Scientist: The target is the ATP synthase epsilon chain of Buchnera aphidicola.

Target sequence: MKCNLNVVSPENIVYFGLVNKIKVSGDEGELGIYPGHLQLLSFLKPGTLYFLDNNDKQHYIYLSGGIIEINPKKINILTDVAFRFSKLDKKSIIQSEQIIRQKIQNSFIINKKKILKELSHNLEKIYINKTIR

Starting minibinder: SEAERRRQALIAMLRWQIRVYEGNIADYERMAKRVGGGRRRRILKLKRKFEARLKALREALAEVEAMA

Structure prediction before any mutation:
């Protein structure tokens, strides 16, 4: 059974889509999240978000903390810092989190030029992948 | 043209991101009404960062639309 997961930071939309088997680190310990009627608003501590996507592929996202809101069909995770990592990189994530947080805070200037550069780069990757297929 | 198709794709992506951030800001406003004290302040602080991103996205969209 699957839910819509939305993971967003001020820097980008980290994930948006159907998922299942969600685990995340809450203020009071790990939260296992299942589809249901329980509405929950909770704060997250720094840690790993884990889920399976619609193709049963595993995803690992580091979260610097934030807020999770669980609704019957939608799970919102709103966070300050997030980045994807592979299962093999798990041990290095905690060590690099402080470095990443420092870089983001030092360069946390949100402007249209930076957004356009990043989105144009992402679009070129999509076009290249479609053409090569 | 290839340039115009690429420009339209960028406009669509910007509009989609704007909708997402607008929704998240509304979510923050709703969540803030349900809590108080320090938890409310944490929500509102993060909301302001999302508002800054939304403003930049709207400015970027306006710039790309003006390139026609």
């Amino acid at each position: 059974m699957k839910c819509n997961l939305n993971v967003v930071s001020p820097e980008n939309i980290v994930y948006f889509g159907l998922v299942n088997k969600i685990k995340v680190s809450g203020d009071e310990g790990e939260l296992g999240i299942y589809p249901g009627h329980l509405q929950l608003l909770s704060f997250l501590k720094p840690g790993t978000l884990y889920f399976l996507d619609n193709n049963d592929k595993q995803h690992y996202i580091y979260l610097s903390g934030g807020i999770i809101e669980i609704n019957p069909k939608k799970i919102n995770i709103l966070t300050d810092v997030a980045f994807r990592f592979s299962k093999l990189d798990k041990k290095s994530i905690i060590q690099s989190e402080q470095i990443i947080r420092q870089k983001i805070q030092n360069s946390f200037i949100i402007n249209k030029k930076k957004i356009l550069k990043e989105l144009s780069h992402n679009l070129e990757k999509i076009y290249i992948n479609k053409t090569i297929r | 043209s290839e340039a115009e198709r690429r420009r339209q794709a960028l406009i669509a992506m910007l509009r989609w991101q704007i909708r997402v951030y607008e929704g998240n800001i509304a979510d923050y406003e709703r969540m803030a009404k349900r809590v108080g004290g320090g938890r409310r302040r944490r929500i509102l602080k993060l909301k302001r960062k999302f508002e800054a991103r939304l403003k930049a996205l709207r400015e970027a969209l306006a710039e790309v639309e003006a390139m026609a």

Colleague: All structures and binding outcomes here are computed predictions, untested by experiment.

Scientist: The first round edits the binder with Asn24Asp/Arg30Leu/Lys49Asn. What do the old residues touch, and what happens?

Colleague: Asn24 touches target Leu78, while Arg30 and Lys49 form salt bridges with target Glu69 and Asp80. The edits are predicted to diminish binding sharply, leaving no reliable pose. Removing two positive charges and adding a negative one probably suits this acidic surface poorly.

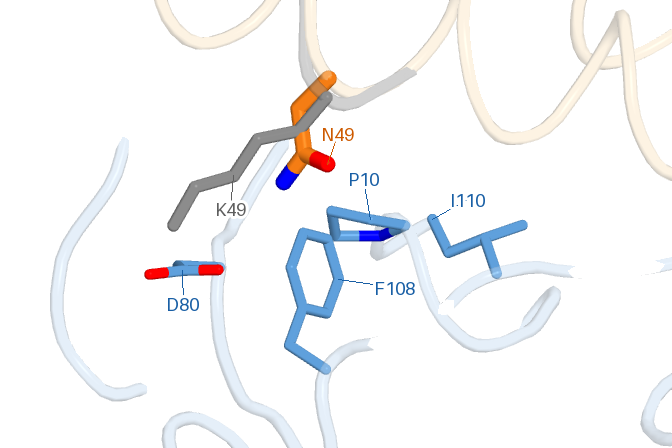
Lys49Asn is overlaid on the parent's pose, with the old side chain gray, the new one orange, and target residues including Pro10 and Asp80 blue. Here and below, any dashes link polar atoms that lie close in one sampled model; only those that persist from model to model count as bonds in the text.

Scientist: What about Ala56Tyr/Ala60Tyr? These second-helix alanines lie against target Ile110, Asn111, Lys112 and Leu116.

Colleague: Predicted binding falls far below the parent's, and no convincing complex forms. There may be too little room for two large rings.

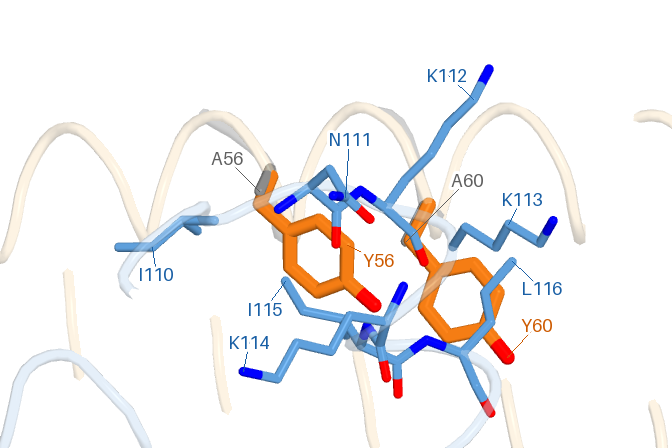
Ala56Tyr/Ala60Tyr is overlaid on the parent's pose beside target Ile110 through Leu116.

Scientist: Arg6Glu/Glu63Val changes residues that pair with target Glu124 and Lys112, respectively. How does it fare?

Colleague: It is predicted to diminish binding greatly, with no dependable pose. Glu6 might repel target Glu124, and valine cannot form a salt bridge, but their effects aren't separable.

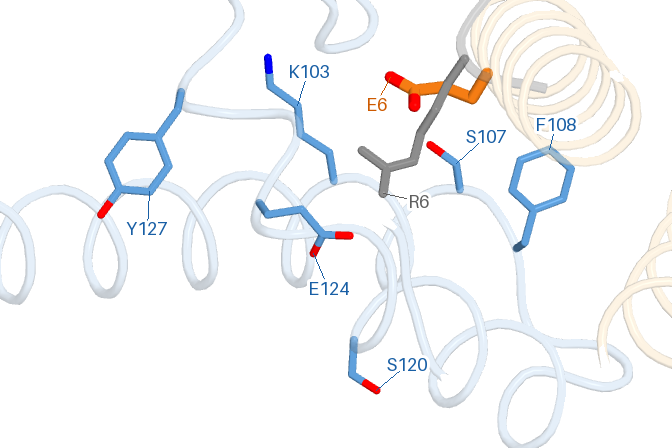
Arg6Glu is shown near target Ser120, Glu124 and Tyr127.

Scientist: And Leu14Asn/Tyr21Phe, in the first helix?

Colleague: Leu14 rests on target Leu119, and Tyr21 hydrogen-bonds to the backbone of target Ser9 and Asn12. Modelled binding drops steeply, and the binder's placement becomes uncertain. Phenylalanine lacks the hydroxyl for those bonds, a plausible cause, though the edits come together.

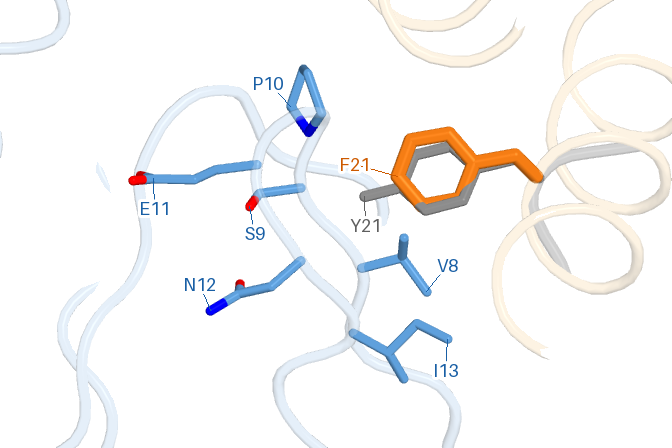
Tyr21Phe appears beside target Val8 through Ile13.

Scientist: Next is Arg6Lys/Asp27Ser/Arg39Lys. Where do these sit?

Colleague: Arg6 pairs with target Glu124, and Arg39 leans on target Phe43. Binder Asp27 hydrogen-bonds to target Asn76 but lies near the similarly charged target Glu69. This round is predicted to boost binding greatly and becomes the parent. Ser27 hydrogen-bonds to target Glu69, Lys39 adds a salt bridge to the target's own Asp27, and Lys6 has no lasting contact. Binder Met31 and Val35 also reach target Phe43. Relieving repulsion and adding a charge pair may both help.

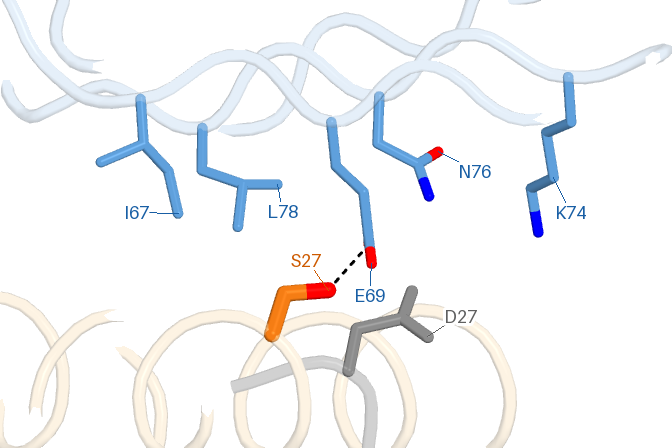
Binder Asp27Ser is shown with target Glu69, Asn76 and Leu78.

Scientist: What does Leu14Asn/Tyr28Phe do? Leu14 touches target Leu119, and Tyr28 covers target Ile67 and Leu78.

Colleague: The pair is predicted to boost binding, so both edits carry forward. The new residues keep those partners, and phenylalanine may better match the greasy patch. Since Asn14 is tolerated here, Tyr21Phe looks the likelier cause of the earlier loss.

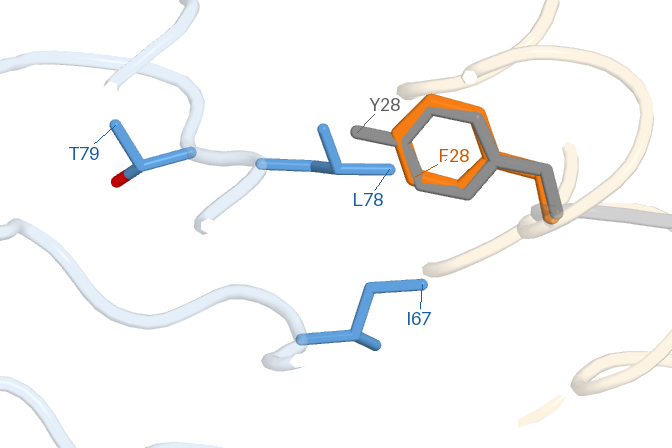
Tyr28Phe is drawn with target Ile67, Leu78 and Thr79.

Scientist: How about Ala12Val/Phe50Met/Glu63Asp?

Colleague: Ala12 has no regular partner, Phe50 nestles against target Val8, Ser9, Pro10 and Leu78, and Glu63 pairs with target Lys112. Binding is predicted to diminish severely, without a trustworthy pose. Flexible methionine may replace the flat ring poorly, and the shorter aspartate could also contribute.

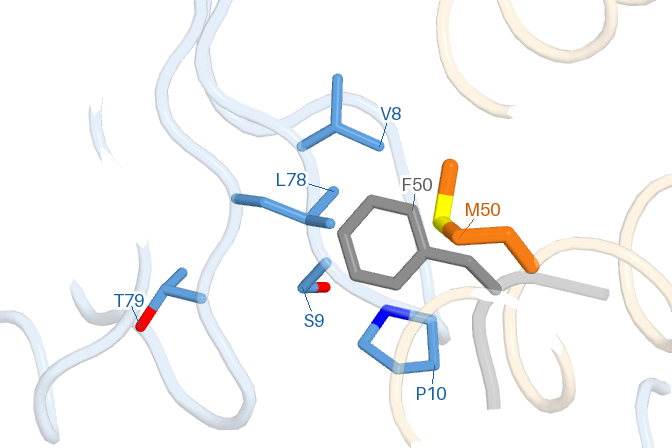
Phe50Met appears among target Val8, Pro10 and Leu78.

Scientist: Then Val20Tyr/Leu46His/Arg53Phe?

Colleague: Val20 touches target Ile13, and Leu46 meets target Pro10, Thr79 and Asp80. Arg53 bonds to the target's Glu11 backbone and Glu118 side chain. A large loss of binding is predicted. The binder shifts: Tyr20 and His46 hydrogen-bond to target Asn6 and Asp80, but Phe53 loses arginine's polar links. Added bulk and those lost links may outweigh the new bonds.

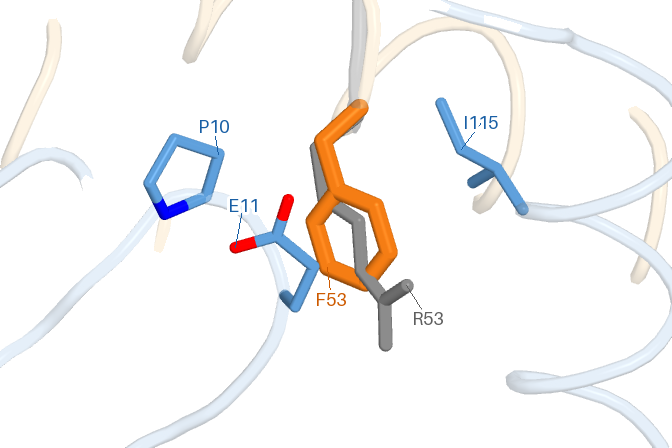
Arg53Phe is shown with target Pro10, Glu11 and Ile115, with the parent overlaid on the new pose.

Scientist: Phe50His/Arg53Met changes the ring on target Leu78 and the arginine bonded to target Glu11. What follows?

Colleague: These edits are predicted to diminish binding. His50 hydrogen-bonds to the target's Thr79 backbone but leaves its Leu78, while Met53 keeps packing without the polar bonds. Either loss could be responsible.

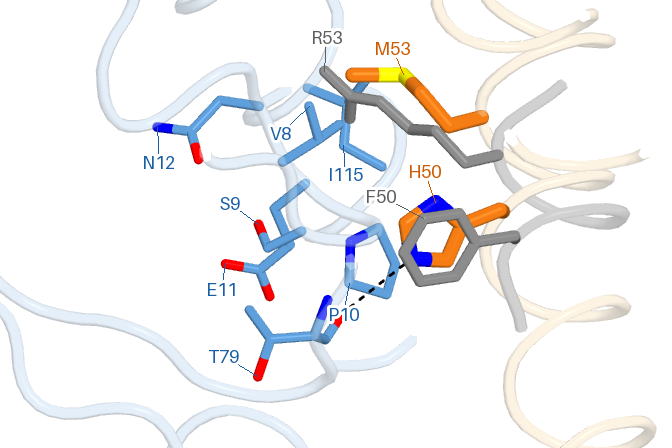
Phe50His/Arg53Met is drawn with target Pro10, Glu11 and Thr79.

Scientist: And Arg30His/Phe50Met, at the salt bridge to target Glu69 and the ring beside target Pro10?

Colleague: Expected binding is much weaker, and no clear pose emerges. Methionine at 50 again falls under suspicion, although a mostly neutral histidine would probably also give up the salt bridge.

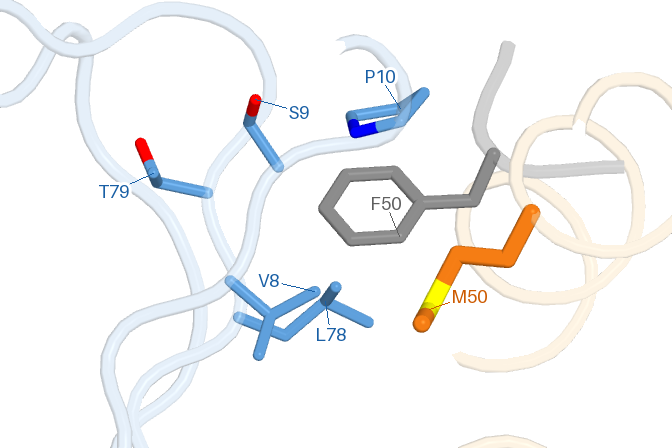
Phe50Met is shown beside target Val8, Ser9, Pro10 and Leu78.

Scientist: Arg19Thr/Arg30Lys/Phe50Tyr alters those same two contacts, plus an arginine near target Arg133. What is the result?

Colleague: Predicted binding is essentially unchanged, so the parent stays. Thr19 makes no persistent contact, Lys30 preserves the salt bridge, and Tyr50 keeps the ring's packing while bonding to the backbone of target Val8 and Thr79. Conserving charge and ring shape seems sufficient, with no evident net gain from the extra bonds.

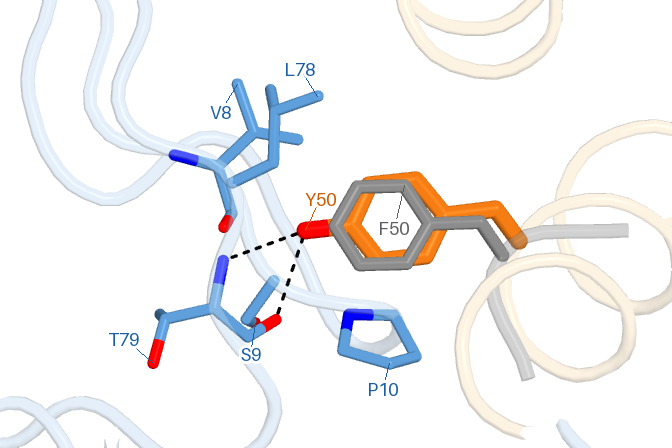
Phe50Tyr appears with target Val8, Leu78 and Thr79.

Scientist: What of Phe50Leu/Leu57Glu? Phe50 sits by target Val8 and Leu78, and Leu57 touches target Ile115.

Colleague: This is predicted to diminish binding heavily, leaving the pose unresolved. Leucine may not fill the ring's space, and glutamate would put a charge against a hydrophobic neighbor.

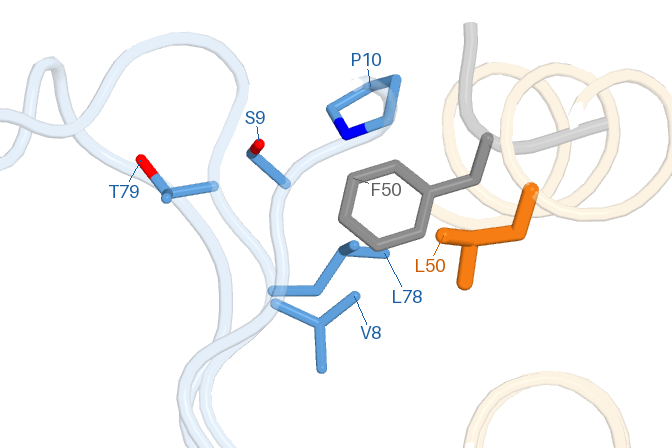
Phe50Leu is drawn among target Val8, Pro10 and Leu78.

Scientist: Now Asn24Gly/Ile43Thr. Asn24 contacts target Val8 and Leu78, and binder Ile43 contacts target Phe43.

Colleague: Together they are predicted to boost binding, giving a new parent. Both smaller residues only graze the target. Binder Val20 gains target Val8, while binder Ala9, Leu10 and Met13 lose contacts with target Leu119 or Leu123. Less bulk might let the helix settle against the target's strands, but the contacts don't clearly explain the gain.

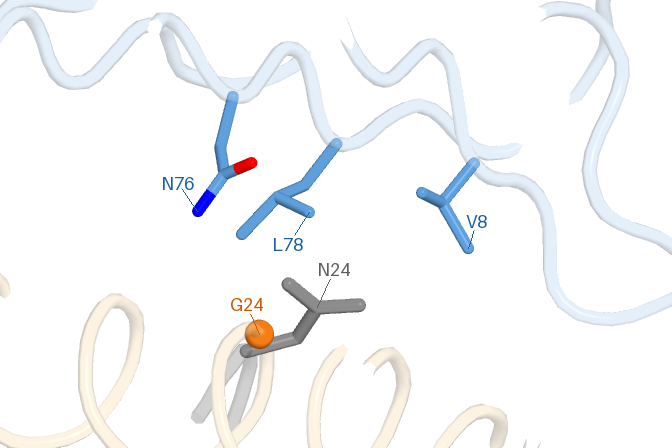
Asn24Gly is shown with target Val8, Asn76 and Leu78.

Scientist: What happens with Lys49Arg/Ala62Lys?

Colleague: Lys49 touches target Pro10 and pairs with target Asp80, while Ala62 has no stable partner. Modelled binding holds level, and neither edit is kept. Arg49 maintains the salt bridge and Lys62 stays unengaged, suggesting that either positive residue serves at 49.

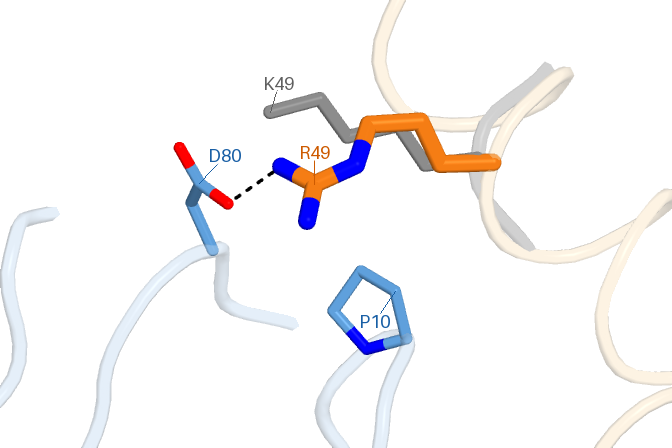
Lys49Arg appears beside target Pro10 and Asp80.

Scientist: And Asn14Ala/Trp16Tyr/Ser27Asp?

Colleague: Asn14 now has no consistent contact, Trp16 lies on target Ile13 and Phe16, and Ser27 bonds to target Glu69. The round is predicted to diminish binding. Ala14 brushes target Leu119, and Tyr16 trades target Ile13 for hydrogen bonds to target Asn4 and Asn6. Binder Asp27 again puts negative charge beside target Glu69, which supports the repulsion idea without isolating it.

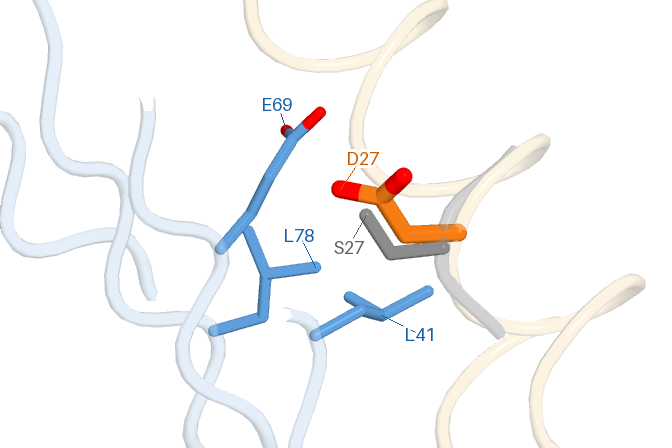
Ser27Asp is shown with target Leu41, Glu69 and Leu78, with the parent overlaid on the new pose.

Scientist: How does Tyr21Trp/Arg34Trp/Arg53Trp compare? Tyr21 and Arg53 bond to the target backbone at Ser9, Asn12 and Glu11, and Arg34 touches target Leu41.

Colleague: Computed binding weakens. Trp21 and Trp53 spread over the target's Pro10 loop, and Trp21 bonds to that proline's backbone, but the original hydrogen bonds disappear and Trp34 finds no steady partner. Broader packing apparently doesn't compensate.

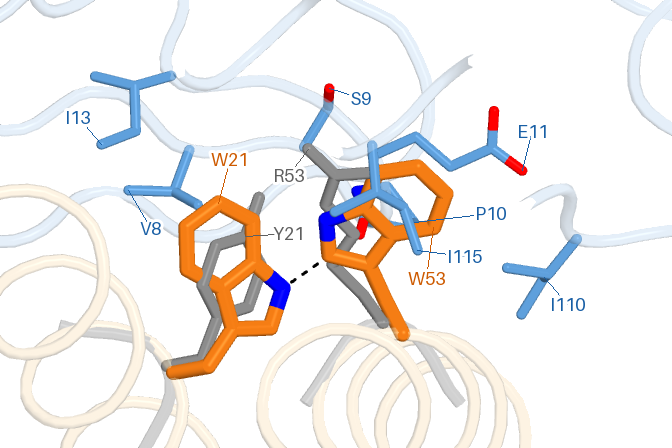
Tyr21Trp/Arg53Trp is drawn with target Pro10, Glu11, Ile13 and Ile115, with the parent overlaid on the new pose.

Scientist: What about Phe28Glu/Leu46Asn? Phe28 covers target Ile67 and Leu78, and Leu46 meets target Pro10, Thr79 and Asp80.

Colleague: Binding is predicted to diminish drastically, with no credible pose. Burying charged or polar groups in place of hydrophobic ones is probably costly.

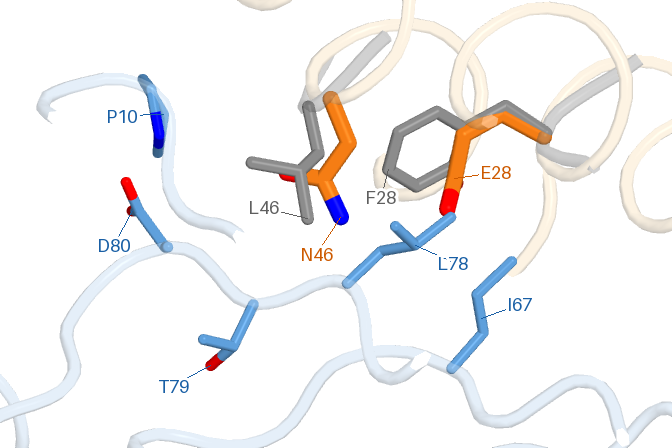
Phe28Glu/Leu46Asn is overlaid on the parent's pose near target Pro10, Ile67, Leu78 and Asp80.

Scientist: Which design is best overall?

Colleague: The one carrying Arg6Lys/Leu14Asn/Asn24Gly/Asp27Ser/Tyr28Phe/Arg39Lys/Ile43Thr. It has a confidently modelled interface and is predicted to bind far better than the start.

Final sequence: SEAERKRQALIAMNRWQIRVYEGGIASFERMAKRVGGGKRRRTLKLKRKFEARLKALREALAEVEAMA

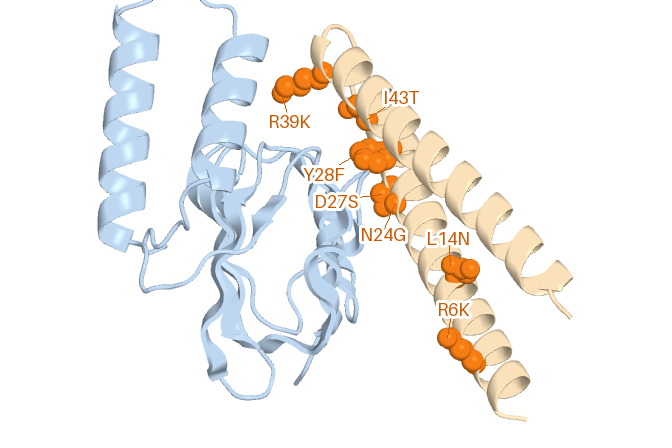
The final complex shows the target in pale blue and the binder in pale orange, with side chains that differ from the start as orange spheres.

Scientist: So what does this target want from a binder?

Colleague: The predictions favor hydrophobic cover for its strands: binder Trp16 and Val20 on target Ile13, Phe28 on target Ile67 and Leu78, and Met31 and Val35 on target Phe43. Beside target Pro10, they favor binder Leu46 and a phenylalanine or tyrosine at 50. Binder Tyr21 and Arg53 supply hydrogen bonds to the target backbone around that loop.

Near target Glu69 and Asp80, the preference is for positive side chains at binder positions 30 and 49 and a neutral serine at 27. Binder Lys39 pairs with target Asp27, and small residues suit binder positions 24 and 43 together.

The predictions argue against acids near target Glu69, polar replacements at binder 28 and 46, large rings at 56 and 60, and trading backbone hydrogen bonds for bulk. Because every round combines edits, each single-position preference remains an inference.